Q: What surface of the target does this binder cover?

A: The target is a cytochrome oxidase subunit II copper A binding domain-containing protein from Pseudomonadota, possibly just one domain of it. The binder, an antibody Fv, covers a patch of strands and adjoining loops, plus a little helix. Every structure and outcome here reflects a computational prediction rather than a laboratory measurement.

Q: Here is the target sequence: MHRRTMIALLAGSALGAARLAAETPAEIRISAKKFEFHPNRVTVKAGQPVMLVLTSEDRIHGFKMPDLGVRTDIVPGQETRVALLPTKPGSFTFFCDVFCGGGHEDMDGTLIVAA

And here is the starting Fv: VH: QVQLVQSGAEVKKPGASVKVSCKASGYTFTSNVMHWVRQAPGQGLEWMGYIQPPNGHTKYNEKFKGKATMTSDTSASTAYMELSSLRSDDTAVYYCARENIVKGIGLDYWGQGTTVTVSS VL: DIVMTQSPSTLSASVGDRVTITCKASQSIDTALAWYQQKPGKAPKLLISDASSLQSGVPSRFSGSGSGTEFTLTISSLQPDDFATYFCQQFYNWPSTFGQGTKLEIK

A model of the two together, with the target as the first chain:
Amino acid sequence: MHRRTMIALLAGSALGAARLAAETPAEIRISAKKFEFHPNRVTVKAGQPVMLVLTSEDRIHGFKMPDLGVRTDIVPGQETRVALLPTKPGSFTFFCDVFCGGGHEDMDGTLIVAA
Amino acid sequence: QVQLVQSGAEVKKPGASVKVSCKASGYTFTSNVMHWVRQAPGQGLEWMGYIQPPNGHTKYNEKFKGKATMTSDTSASTAYMELSSLRSDDTAVYYCARENIVKGIGLDYWGQGTTVTVSS
Amino acid sequence: DIVMTQSPSTLSASVGDRVTITCKASQSIDTALAWYQQKPGKAPKLLISDASSLQSGVPSRFSGSGSGTEFTLTISSLQPDDFATYFCQQFYNWPSTFGQGTKLEIK
């Protein structure tokens, strides 16, 4: 309920006589700093569009989630947006792949795609 | 009929190691994260970590880093946890438990537990 | 780490009583909370997921509620089979953490 929803005109004309609803991807915000993602565990629903909104609190970090084919940098001072439409339930590790110091190897988290 | 069947009780001396197995059946082993939870005698539950069977990725509670090593064998639908350098305070029941993928919240099926007793 | 604090630690009640067990999180966990029942010598059993979703096969006298930092498990009419220890667990962030447990004793 309390997730921010961006309204976009998606496939609305294809829905016929039903109420026209602009559906936006649910936004999931993840912040990065040495040496953690916050939150480090995120749950989304299979088949539901999601926008990951990535920010950095300190310096450049990587965001890599190889099992879902995601790789991007997280640059301080801007929002990095990653669109997902996960279709299969599962648990998918994401991690920082840009060296950021002595705690770097534990800088990871989990995306749970719930059925 | 999801079922998690763990290996039998172990009695060990301090300094030894033990490897607990958890054989899964009744579901696709690679579809769920497998967690490990410990319960010392007369105590509550303590989360140890998880393994993701398709890729082998793990996450450990910091308390158990260096103590526990979690692995899996997808061809055998089996998760493993090895405890090294055993001490008397490692005496506990160790459970494997499957993460509830429907909601992503909760452990919906548990093994029967494996009692590990470390006595000097 | 998110600390989960249950109350009471021990609760004695009679058959037919309405029983409430609470779990408080040290920070907001939205609804990412599970409740378990554990009987002596047995593995825990998942009762409630996502704060309020009753698991299949769990009697309807069990219910869960709450969001944010405060959660309750309610048994509307206590039965003899409900003698057990109850645990909450948060799944909001790693490490996942349990409450210390509430032992329910039936008079």

How do they meet?

A: HC and LC mark the binder's heavy and light chains, and unprefixed residues are the target's. Numbering is sequential along each chain, not by an antibody scheme.

HC E99 forms a salt bridge with R41, while LC F91, LC N93 and LC W94 gather around N40 and R41. HC K59 pairs with D108, and framework residue HC K65 with D106. HC V33 rests against S91, and HC I101 against P89. Each candidate is built on and compared with the best design so far, called the reference.

Q: What does HC V102K, in CDR-H3, do?

A: It is far inferior by the score, so the start remains the reference. The valine only grazes A114 and A115, and the lysine candidate has no reliable predicted placement. A long, charged side chain may be unwelcome beside these nonpolar residues, but there are no new contacts to confirm that.

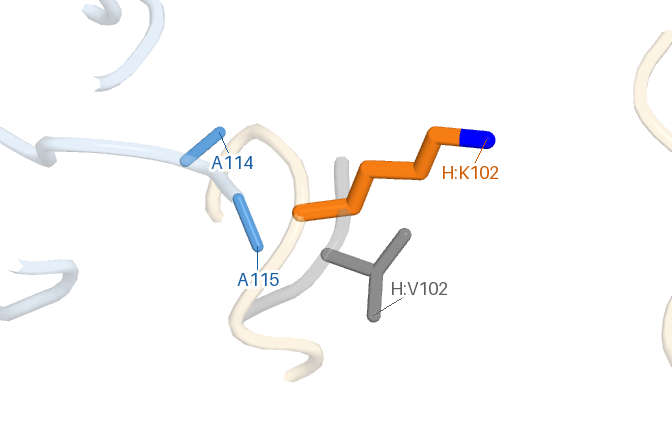
HC V102K is overlaid on the earlier design's pose near A114 and A115, with the old side chain gray, the new one orange and target residues blue. Dashes in these pictures mark polar contacts in a single prediction; only those that persist from model to model count as bonds in the text.

Q: How about HC V33W, in CDR-H1?

A: This candidate is expected to be a stronger binder and becomes the reference. Valine touches only S91, whereas tryptophan spans S91 and T110. The pose shifts: HC I101 settles against S91 and I112, and HC K59 gains a hydrogen bond to the D108 backbone. HC Q52 loses its bonds to S91 and T93, and HC N55 its bond to D67. The broader packing plausibly outweighs those losses.

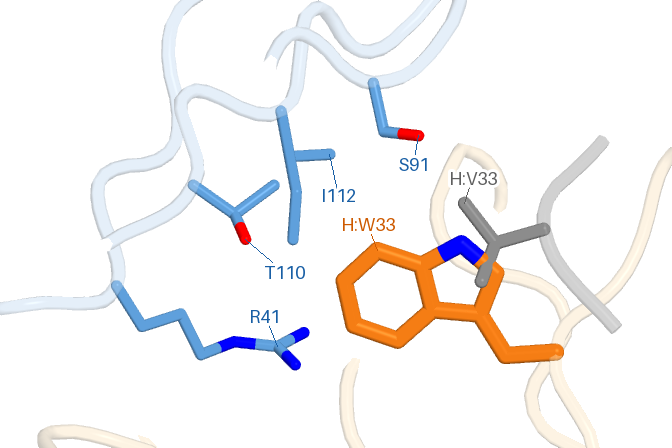
HC V33W is shown with R41, S91, T110 and I112.

Q: What happens with LC W94Y, in CDR-L3?

A: It is superior by the score and is carried forward. Both rings lie against N40 and R41, and both residues bond to N40 through their backbone. Tyrosine adds a hydrogen bond to R41, suggesting that a smaller ring with a polar tip suits this spot. Elsewhere, HC V102 gains contact with G90, and HC K59 loses its bond to the D108 backbone.

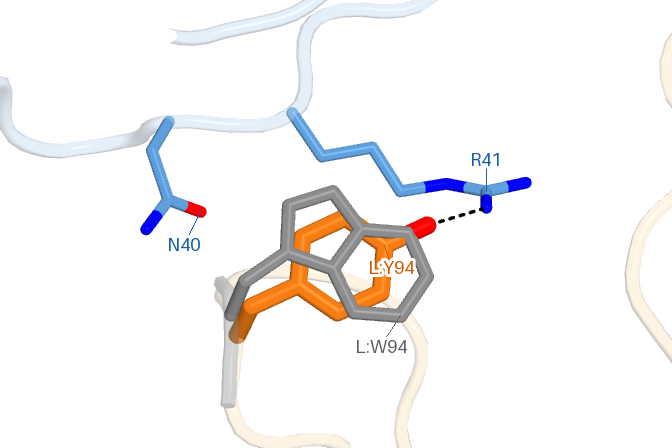
LC W94Y is shown beside N40 and R41.

Q: And HC I101V, in CDR-H3?

A: A stronger binder is expected, and the reference now carries this valine. The shorter side chain keeps I112 but gives up S91, while HC H57 and HC K59 gain hydrogen bonds to D108 and its backbone, respectively. The benefit may be indirect, through a small adjustment in how the heavy chain sits.

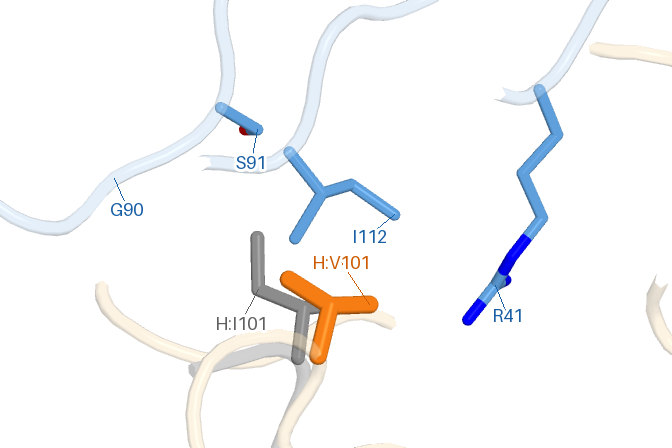
HC I101V is shown among R41, G90, S91 and I112.

Q: What about HC E99L + LC D30K + LC N93Q, across CDR-H3, CDR-L1 and CDR-L3?

A: That candidate is expected to be a much weaker binder and is set aside. In the reference, HC E99 pairs with R41, LC N93 bonds to H38 and the N40 backbone, and LC D30 has no consistent contact. The candidate cannot be placed with confidence. Losing the charge opposite R41 is a plausible cause, but the three mutations cannot be separated.

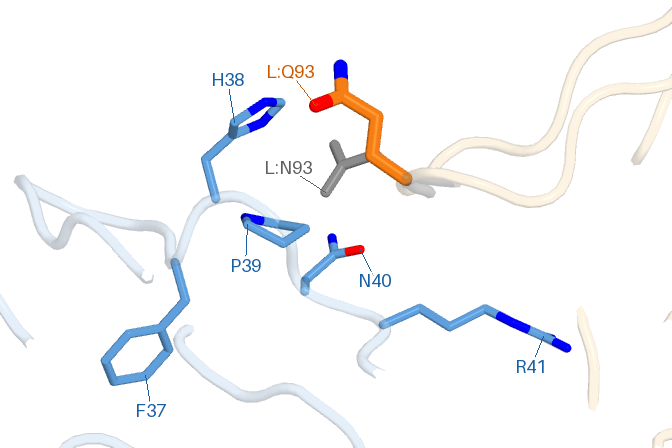
LC N93Q is overlaid on the earlier design's pose, with F37, H38, P39, N40 and R41.

Q: How does HC Q52D, in CDR-H2, fare?

A: By the score it is far inferior, and the reference stands. Glutamine at this stage hydrogen-bonds to T110; with aspartate, no dependable pose emerges. Aspartate is shorter, negatively charged and unable to donate a side-chain hydrogen bond, any of which might matter.

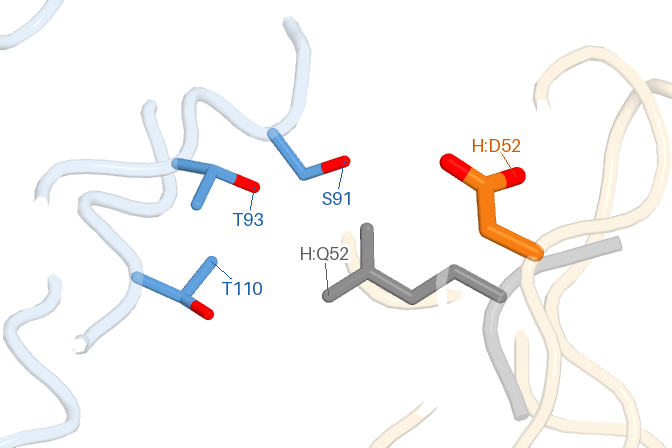
HC Q52D is shown with S91, T93 and T110.

Q: What does HC E99D do in CDR-H3?

A: It is about level by the score, so glutamate stays. Either acid forms the salt bridge with R41, suggesting that side-chain length has some latitude here. LC Y92 gains a backbone bond to R41, while two hydrogen bonds to D108 and the contact of HC V102 with P89 disappear.

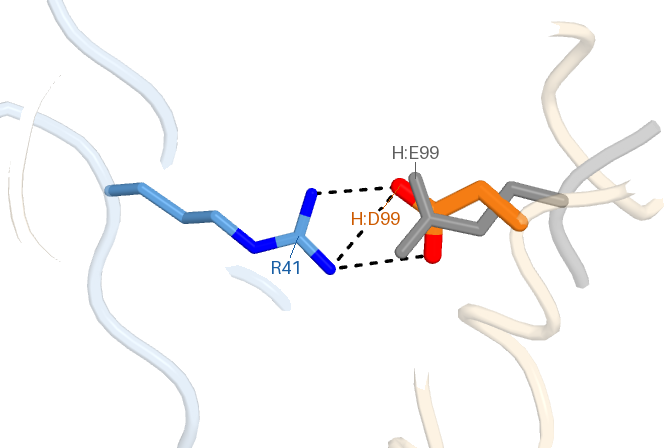
HC E99D is shown beside R41.

Q: And HC Y50L + HC V102I + LC Y92H, in CDR-H2, CDR-H3 and CDR-L3?

A: A much weaker binder is expected, so none is kept. HC L50 loses the tyrosine's faint contact with T110. HC I102 keeps P89 and the backbone bond to A115, trading G90 for packing against A114 and A115. LC H92 still meets P39 and adds backbone bonds to N40 and R41.

Elsewhere, LC N93 rearranges its contacts, two hydrogen bonds to D108 vanish, and HC E62 comes close to D106. Repulsion between those acids may contribute, though no single mutation can be blamed.

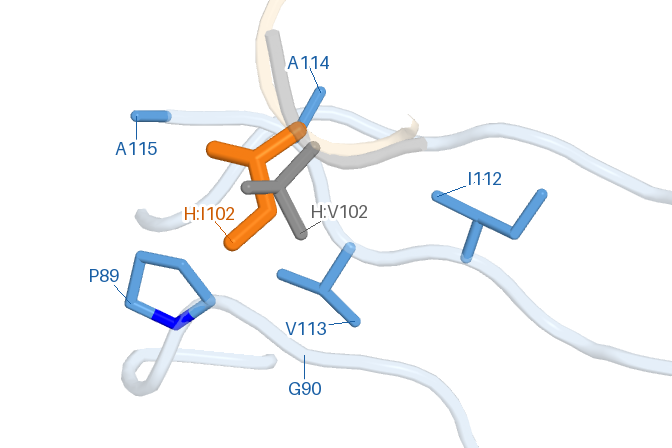
HC V102I is shown with P89, G90, I112, V113, A114 and A115.

Q: What comes of HC V101I + HC I105P + HC L107M, all in CDR-H3?

A: The combination is superior by the score and becomes the reference. HC 101 lies against I112 either way, HC 105 still just brushes R41, and HC 107 has no lasting target contact before or after. These contacts do not explain the gain. Proline might steady the loop, but no mutation is isolated, and valine outranks isoleucine at HC 101 in the earlier single comparison.

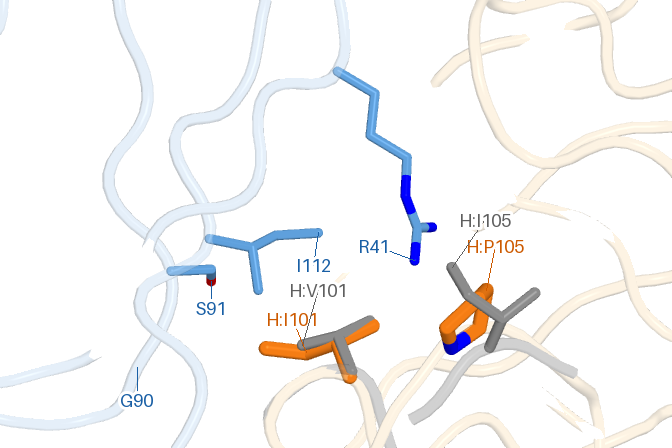
HC V101I and HC I105P are shown with R41, G90, S91 and I112.

Q: How about HC V102F, in the same loop?

A: Predicted binding is essentially unchanged, and valine stays. Phenylalanine keeps P89 and G90 and extends over I112, V113 and A114. However, the backbone bond to A115 goes, as does the contact of HC W33 with S91. The gains and losses may cancel.

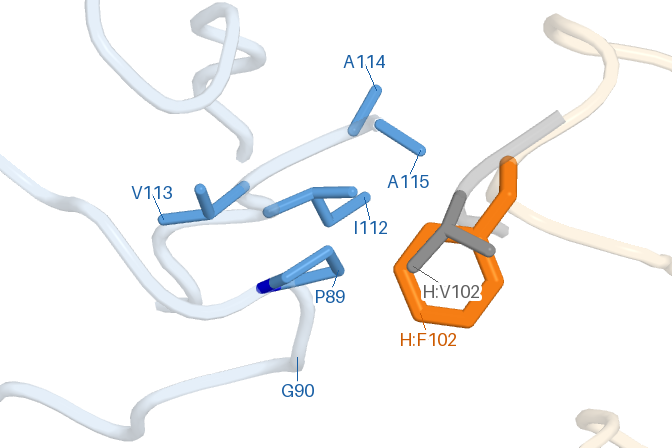
HC V102F is shown among P89, G90, I112, V113, A114 and A115.

Q: What does LC Y92K, in CDR-L3, do?

A: It is expected to be a weaker binder and is dropped. Both side chains touch P39, so the contacts alone give no reason. An aromatic face may cover proline better than a flexible, charged chain does.

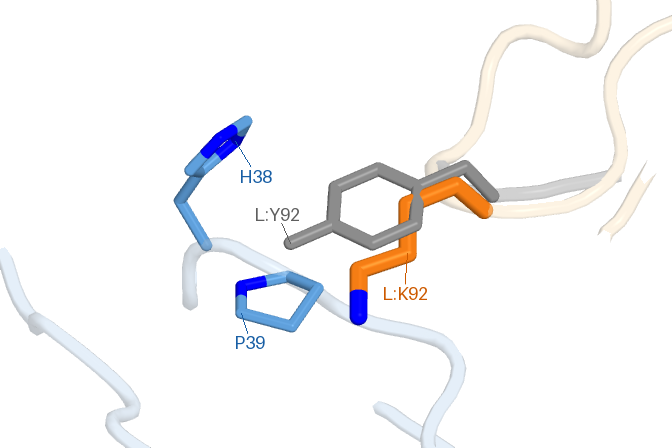
LC Y92K is shown beside H38 and P39.

Q: And its neighbour, LC N93H?

A: The score hardly moves, so asparagine remains. It already bonds to H38 and the N40 backbone and rests against H38 and P39. Histidine keeps all that, adding bonds to E36 and N40 and packing against N40. The extra polar contacts may only repay the cost of displacing water.

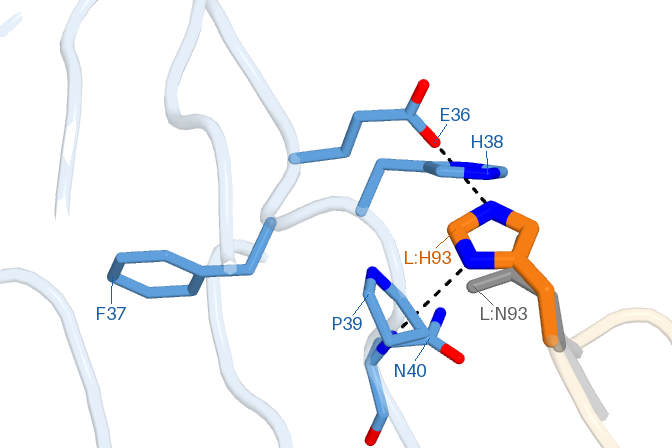
LC N93H is shown with E36, F37, H38, P39 and N40.

Q: What happens with LC Y92N?

A: It is far inferior by the score, and tyrosine is retained. Asparagine gives up P39 for a backbone bond to R41. HC E62 again approaches D106, and contacts with G90, H38 and the D108 backbone are lost, although HC V102 gains A114. Uncovering P39 seems to unsettle the wider interface.

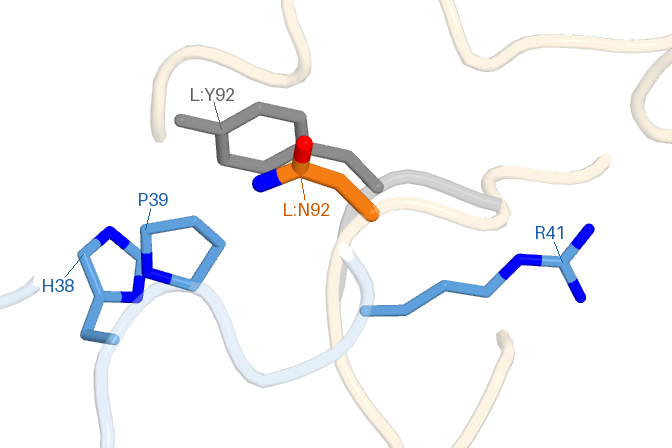
LC Y92N is shown with H38, P39 and R41.

Q: How does HC H57K, in CDR-H2, compare?

A: It is expected to bind about as well, leaving the reference unchanged. Histidine bonds to D108, whereas lysine merely skims T93. HC K59 loses its bond to the D108 backbone, and HC I101 gains contact with S91. As with HC E99D, those two hydrogen bonds appear dispensable.

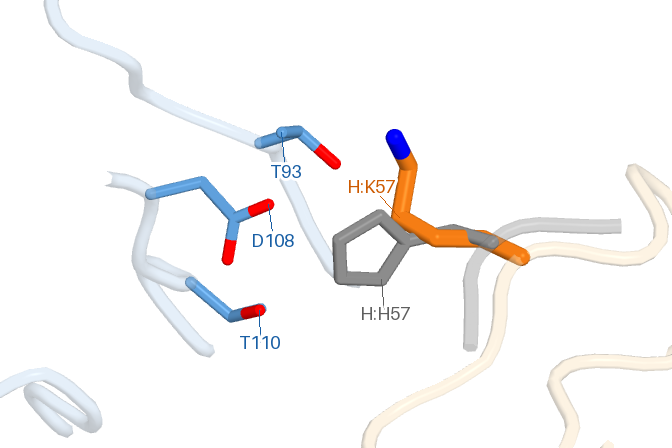
HC H57K is shown with T93, D108 and T110.

Q: Which design ranks highest overall?

A: The one carrying HC V33W + HC I105P + HC L107M + LC W94Y, with HC 101 back at its starting isoleucine. It is expected to be a much stronger binder than the start, and its interface is confidently predicted.

Its sequence is: VH: QVQLVQSGAEVKKPGASVKVSCKASGYTFTSNWMHWVRQAPGQGLEWMGYIQPPNGHTKYNEKFKGKATMTSDTSASTAYMELSSLRSDDTAVYYCARENIVKGPGMDYWGQGTTVTVSS VL: DIVMTQSPSTLSASVGDRVTITCKASQSIDTALAWYQQKPGKAPKLLISDASSLQSGVPSRFSGSGSGTEFTLTISSLQPDDFATYFCQQFYNYPSTFGQGTKLEIK

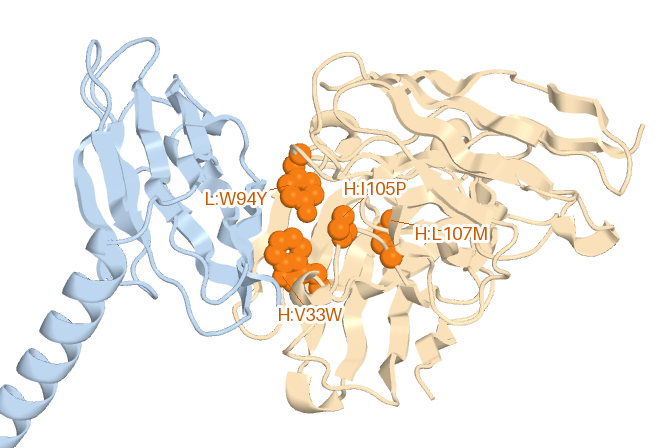
The whole final complex shows the target in pale blue, the binder in pale orange and side chains differing from the start as orange spheres.

Q: What does this target want from a binder?

A: The predictions favor an acid at HC 99 facing R41, with LC F91 and LC Y94 around the same arginine. They favor tryptophan at HC 33 across S91 and T110, neutral glutamine at HC 52 beside T110, and tyrosine at LC 92 over P39. LC 93 accepts asparagine or histidine against H38 and N40.

Nonpolar side chains suit HC 101 and HC 102, near I112 and P89, and the preferred loop combines HC I101, HC P105 and HC M107. HC K59 and HC K65 pair with D108 and D106, though neither lysine is varied.

The predictions disfavor lysine at HC 102, aspartate at HC 52, lysine or asparagine at LC 92, and possibly poses that bring HC E62 near D106. Extra contacts alone do not ensure a stronger predicted binder.